Engineer: What surface of the target does this binder cover?

Analyst: An exposed strand, a neighbouring helix and nearby loops on a beta-hydroxyacyl-ACP dehydratase from unclassified Candidatus Omnitrophota. None of these binders has been made or tested, so structures and outcomes alike are predictions.

Engineer: The target sequence is: MRWDLIDRFEVLKKGEYSRAKKHFTGKEDFFSEHFSGQPLVPEPLFIEMIAQTGGVLLGLGIDFKKEVILAKVAKARFFRPVAPPCHFTVEALIDEQREEGAWISGTIKLEDTPVAEATLLLVTMDSLTGGKNGRIVFNDTFLRHFDVYQVARMSEVLK

The 65-residue minibinder, our initial parent sequence, is: NPGEPFDLDLDEAIFSFDPRSTLKALLEIFADYYFEKARKEGDPEKRERALARFREYKRILKELQ

A model of the two together, with the target as the first chain:
């Protein structure tokens, strides 16, 4: 089972801001019919969507030379349940950045309506396993698939 | 049958390297949250909605194994 939680990145303003898109059709394996009623997008997915959108932004700022990990979820708010099909805009802001990590504020919207927000602590660190093959999440396959450096370059031009 | 808005102060140390591990940790936290919510809920309809979310998150956790 593959967990692709971002469709694409639209904006990557290094050190500042990122924006991504994600959709769910309702045919994903997260959605169950164990009980009557329409399946809902699980709240953990919103948090992970924010974590990836903010994580790639933090990783870009360090040229992906270290792992980016989710260390803490400090606050989260879920404004209403969301059922598929749905198309989200995911935004992340770097609130405070230190040498070893950053606080990230994230928001998820359906069109222009916020449906979730969270504050995350992301940290950067060398490999915990001895680091033989580099990054686990934001590896070269990920960077090519999402065209991360091209999106970042275009975000600087299009300001 | 939409749920109600809620705030959740997690203040939880996740410490996860990858999306699968992160989702497992969060699903456990939210499953516990909904189980406790159901245990405290006096209204049968609201209690069943919370239990349904608890069961769904436990199912997803099992599939992530």

How does Phe17Glu/Leu26Ile in the binder affect affinity?

Analyst: Predicted affinity decreases. Loop residue Phe17 lies against target Glu67, Ile69, Leu128 and Ile136, while glutamate keeps only Ile69. In the first helix, Ile26 retains target Pro44 and Ile47. Neither replacement can be blamed separately.

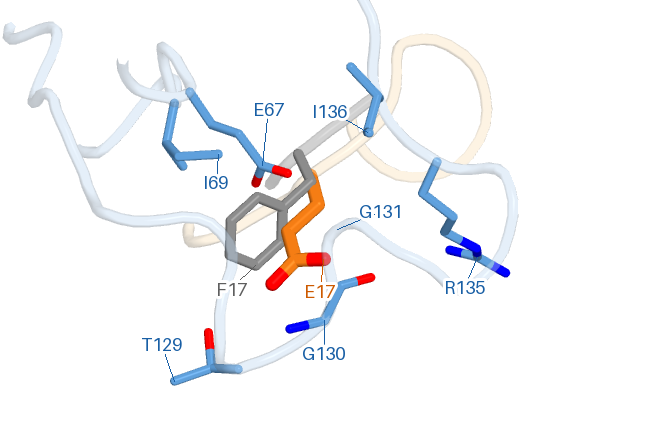
Phe17Glu near target Glu67, Ile69 and Ile136, with the old side chain gray, the new one orange and target residues blue. Only one of the repeated predictions is pictured each time, with dashes for its possible hydrogen bonds; the text follows the consensus of the predictions, so the two can differ.

Engineer: How does Phe6Val/Ile14Val bind compared with the parent sequence?

Analyst: About as tightly, by prediction, so the parent stays. Strand residue Val6 loses target Glu43 but keeps its backbone hydrogen bond to Phe78. Loop residue Val14 preserves the contacts with target Leu70 and Ala71.

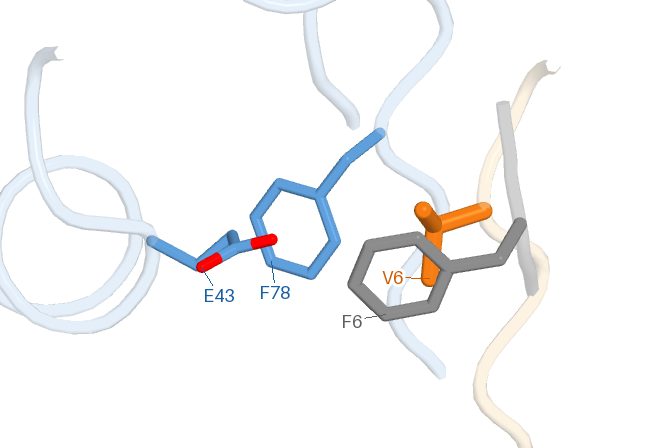
Phe6Val beside target Glu43 and Phe78.

Engineer: Would Leu27Gln/Glu48Arg make the binder better?

Analyst: Probably not; it looks far worse. Gln27, in the first helix, still meets target Pro44, but a polar amide may suit that nonpolar ring poorly. Binder position 48, in the second helix, has no lasting target contact either way, though it could matter indirectly.

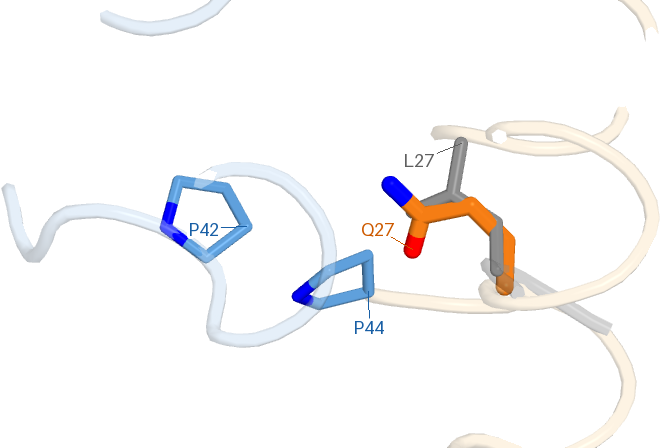
Leu27Gln beside target Pro42 and Pro44.

Engineer: Good or bad for binding: Ala13Phe/Leu26His?

Analyst: Very bad, as modelled. Loop residue Phe13 gains fuller contact with target Ala71, but His26 loses target Ile47. Polar histidine may fit that hydrophobic patch badly, although its effect isn't isolated.

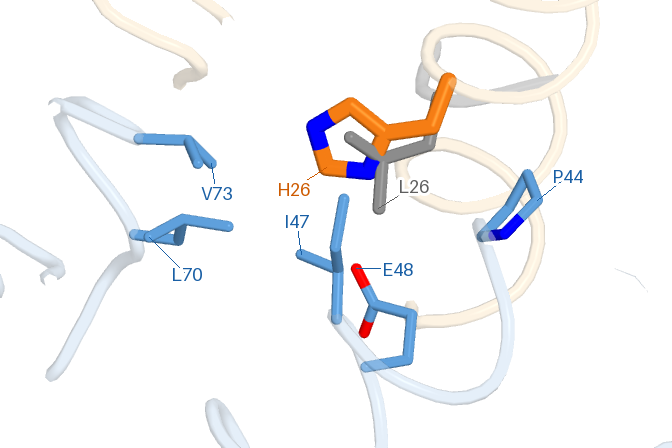
Leu26His among target Pro44, Ile47 and Leu70.

Engineer: What does Ala13Ile/Leu64Ile do to affinity?

Analyst: Nothing discernible is predicted. Position 13 still only grazes target Ala71, and position 64, ending the second helix, lets go of target Trp3 at no evident cost.

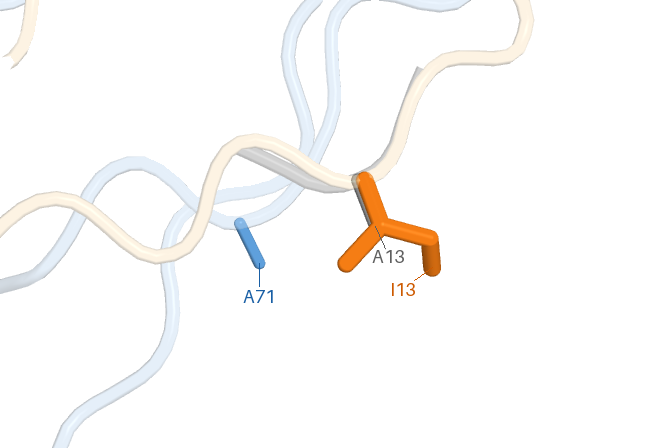
Ala13Ile beside target Ala71.

Engineer: How does the Asp9Thr/Leu27Val mutant compare?

Analyst: It is expected to bind more weakly. Strand residue Thr9 gains a hydrogen bond to the backbone of target Ala74, and Val27 still touches target Pro44. Valine's smaller size and poorer helix propensity may outweigh that gain, but the contacts don't settle it.

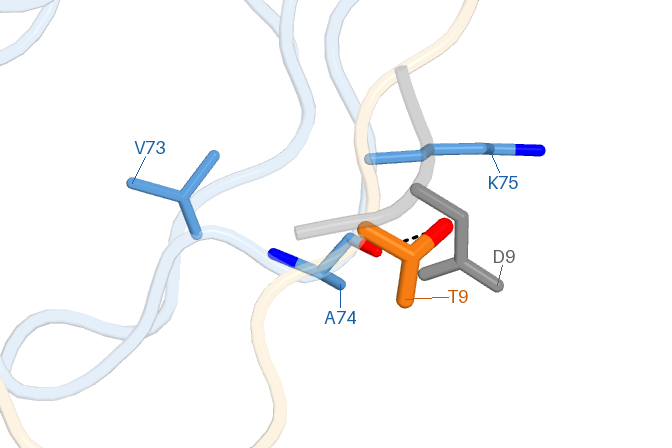
Asp9Thr near target Val73, Ala74 and Lys75.

Engineer: Would Arg53Val/Leu64Tyr be an improvement?

Analyst: Probably not; it looks unchanged. In the second helix, position 53 trades a salt bridge with target Glu43 for contact with Phe35, while Tyr64 reaches target Met1 as well as Trp3. Gains and losses may cancel.

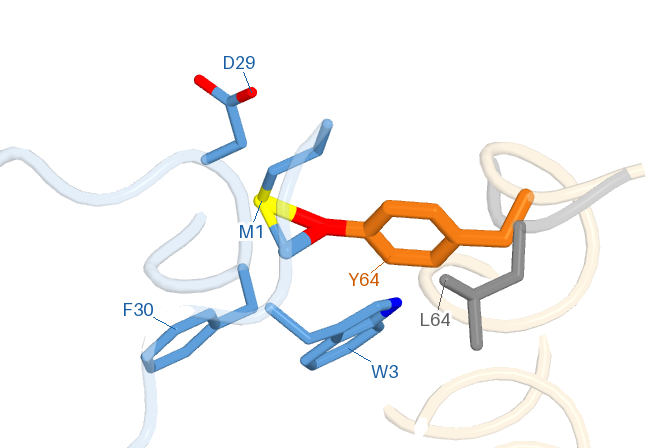
Leu64Tyr near target Met1 and Trp3.

Engineer: Is Ser16Ala/Thr22Arg good or bad for binding?

Analyst: Good, by prediction, and it becomes the parent sequence. In the first helix, Thr22 simply rests against target Glu48, whereas the longer, positive arginine forms a salt bridge with it and reaches Leu70. Loop residue 16 goes from glancing contact to a backbone hydrogen bond with target Leu70. Either replacement could be responsible.

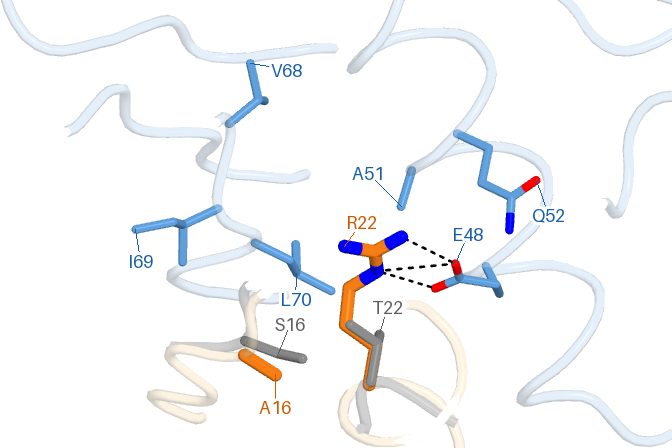
Ser16Ala/Thr22Arg near target Glu48, Ile69 and Leu70.

Engineer: Evaluate the effect of Tyr34Asn/Tyr57Arg on affinity.

Analyst: Computed affinity drops sharply. These tyrosines, one on each helix, hydrogen-bond to target Glu43. Asn34 loses contact, while Arg57 forms a salt bridge to Glu43 but gives up the bond to its backbone. Charge pairing apparently cannot replace the tyrosines' combined reach and geometry.

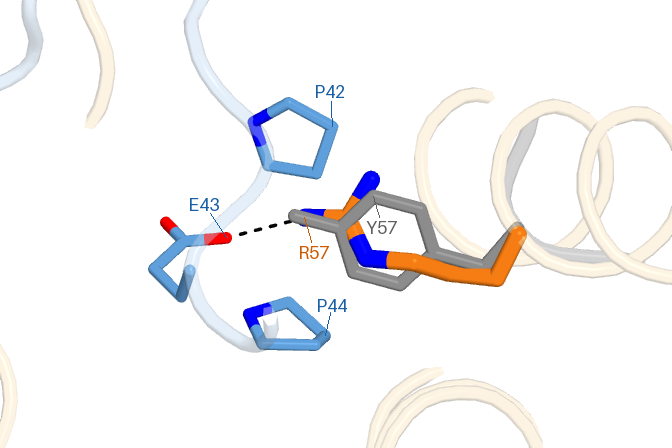
Tyr57Arg beside target Pro42, Glu43 and Pro44.

Engineer: Describe how Glu12Lys/Leu27Phe binds relative to the parent sequence.

Analyst: More tightly, as modelled, so both replacements carry forward. Leu27 touches only target Pro44, while phenylalanine also covers target Phe30, Pro42 and Leu45. Loop residue 12 loses its backbone hydrogen bond to target Val73. Filling the hydrophobic patch is the likelier cause, consistent with the poorer glutamine and valine mutants, though it isn't isolated.

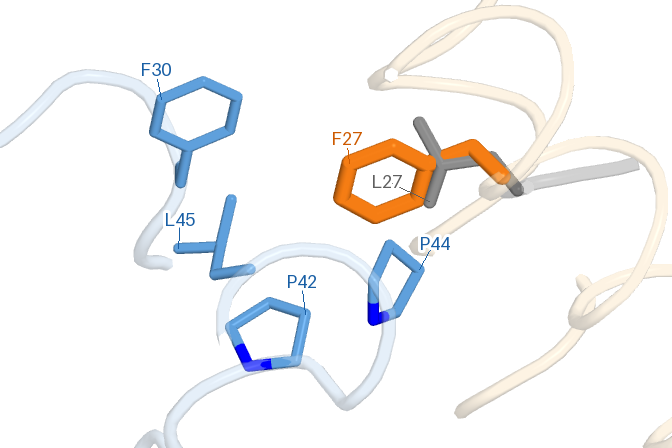
Leu27Phe among target Phe30, Pro42, Pro44 and Leu45.

Engineer: Would Asp11Asn/Phe17Asp help?

Analyst: Probably not; it looks much the same. Loop residue 11 exchanges its salt bridge with target Lys72 for hydrogen bonds to Lys72 and the backbone of Val73 and Ala74. Asp17 loses the ring's contacts with target Ile69 and Arg135 and sits near the similarly negative Glu67. The new bonds may compensate.

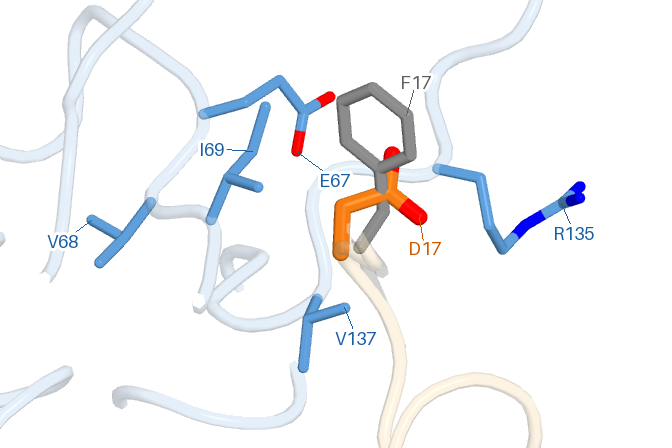
Phe17Asp near target Glu67, Ile69 and Arg135.

Engineer: Good or bad: Asp7Thr/Leu26Ile?

Analyst: Neither, by prediction. Strand residue 7 loses its salt bridge with target Arg77 but touches it and Lys75. Ile26 again keeps leucine's contacts, which hints that Phe17Glu drives the earlier decline, albeit in a different parent.

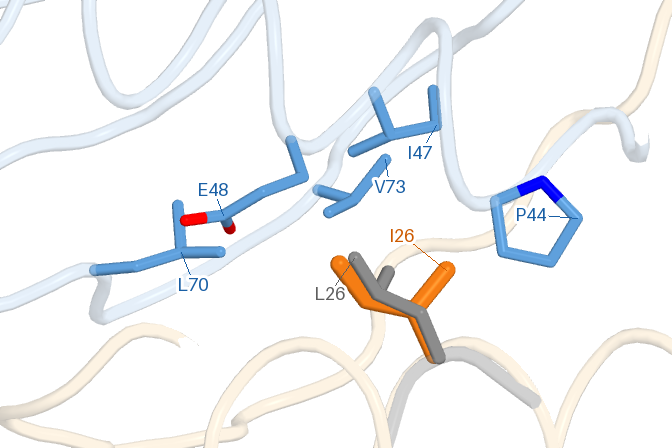
Leu26Ile among target Pro44, Ile47 and Leu70.

Engineer: How does Asp7Thr/Ile14Val affect affinity?

Analyst: Predicted affinity holds steady. Thr7 leaves target Arg77 for Lys75, and Val14 keeps target Leu70 and Ala71. The Arg77 salt bridge seems dispensable.

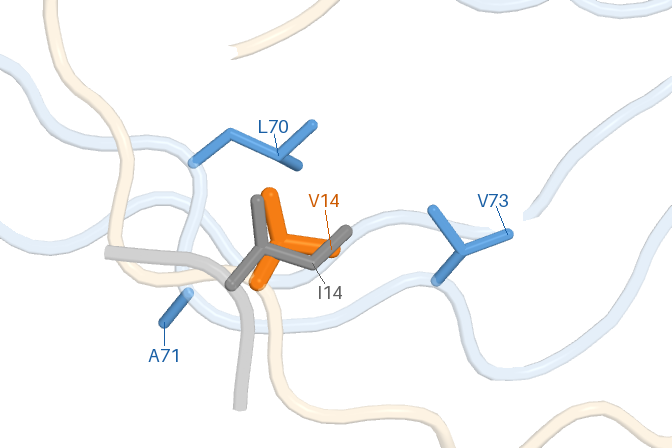
Ile14Val beside target Leu70, Ala71 and Val73.

Engineer: How does Asp11Asn/Glu56Leu compare with the parent sequence?

Analyst: It is expected to bind about equally. Asn11 again swaps a salt bridge for hydrogen bonds. In the second helix, Leu56 settles against target His34 and Phe35, on a loop that glutamate only skims, without net benefit.

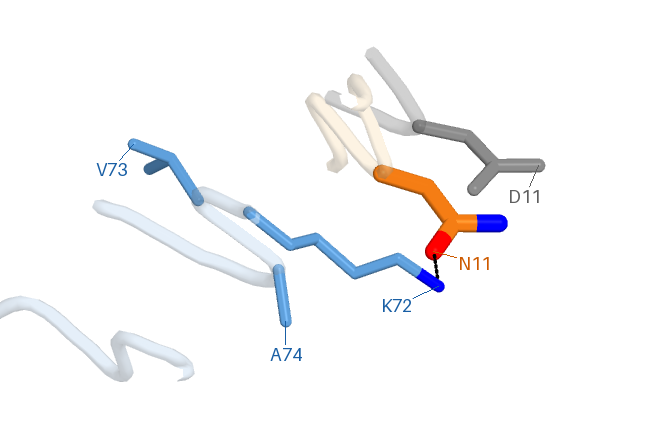
Asp11Asn beside target Lys72, Val73 and Ala74.

Engineer: Would Ala13Val/Glu63Leu improve the binder?

Analyst: Probably not; it looks unchanged. Val13, like alanine, hardly reaches target Ala71. Late in the second helix, position 63 trades faint contact with target Met1 and Asp29 for packing against target Phe30, apparently too little to matter.

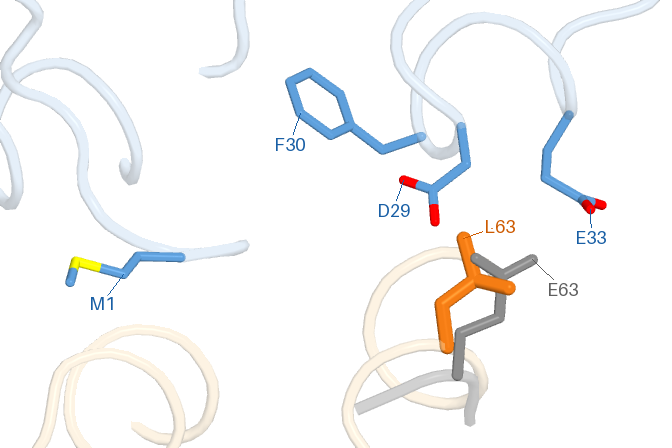
Glu63Leu near target Met1, Asp29 and Phe30.

Engineer: Is Leu8Glu/Asp18Asn good or bad for binding?

Analyst: Neither, as computed. Strand residue 8 bonds to target Ala76 through its backbone, which glutamate can do just as well. Loop residue 18 only brushes target Val137 in either form.

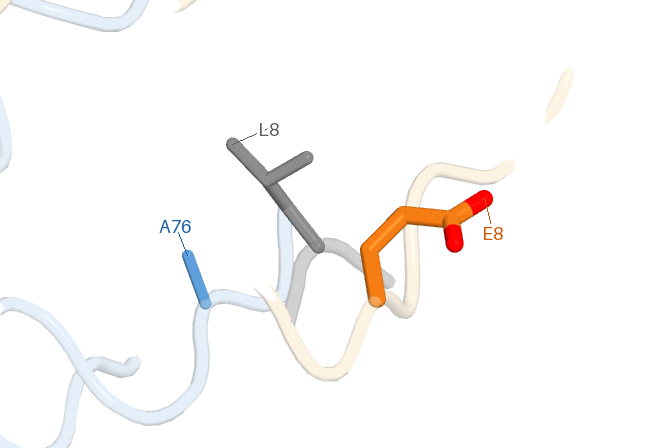
Leu8Glu beside target Ala76.

Engineer: What is the effect of Arg22Lys/Arg59Phe on affinity?

Analyst: No clear change is predicted. Lys22 preserves the salt bridge to target Glu48 and the contact with Leu70, suggesting either long cation serves. In the second helix, position 59 moves from grazing target Ser32 to lying against His34.

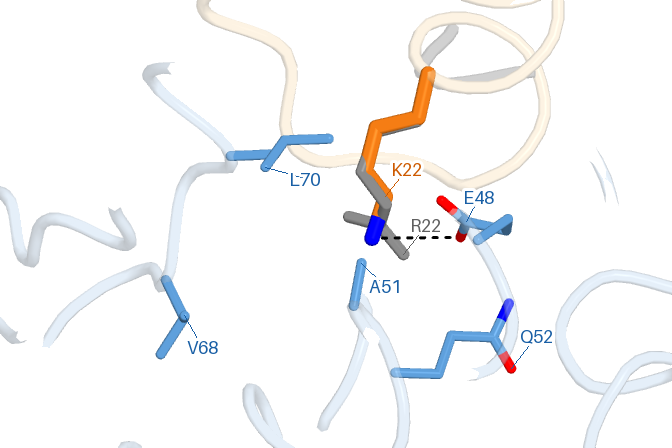
Arg22Lys near target Glu48 and Leu70.

Engineer: Which design is best overall?

Analyst: Glu12Lys/Ser16Ala/Thr22Arg/Leu27Phe, which has a confidently modelled interface and is predicted to bind better than the start. Its sequence is: NPGEPFDLDLDKAIFAFDPRSRLKALFEIFADYYFEKARKEGDPEKRERALARFREYKRILKELQ

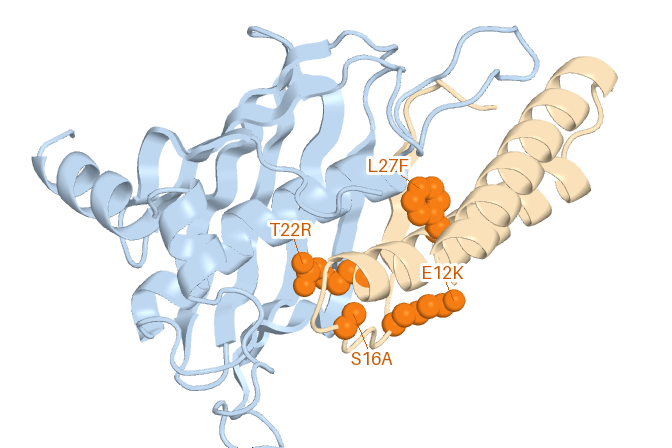
The final complex, with the target pale blue, the binder pale orange and side chains that differ from the start as orange spheres.

Engineer: What does this target want from a binder?

Analyst: Because the replacements come in pairs, individual roles are inferred. The predictions favor a hydrophobic helix face over target Pro44 and Ile47, with a large aromatic at binder position 27 and leucine or isoleucine at 26, alongside the binder's unchanged Leu23 and Phe30. They favor arginine or lysine at 22 facing target Glu48, and tyrosines at 34 and 57 around target Glu43.

Along the target's strand, backbone hydrogen bonds from binder positions 6, 8, 10 and 14 to 16 hold the interface, and several side chains there can vary. The predictions argue against polar residues at 26 or 27, a smaller residue at 27, losing both tyrosines and possibly glutamate at 17. Extra hydrophobic contact at binder positions 56, 59, 63 or 64 brings no evident gain.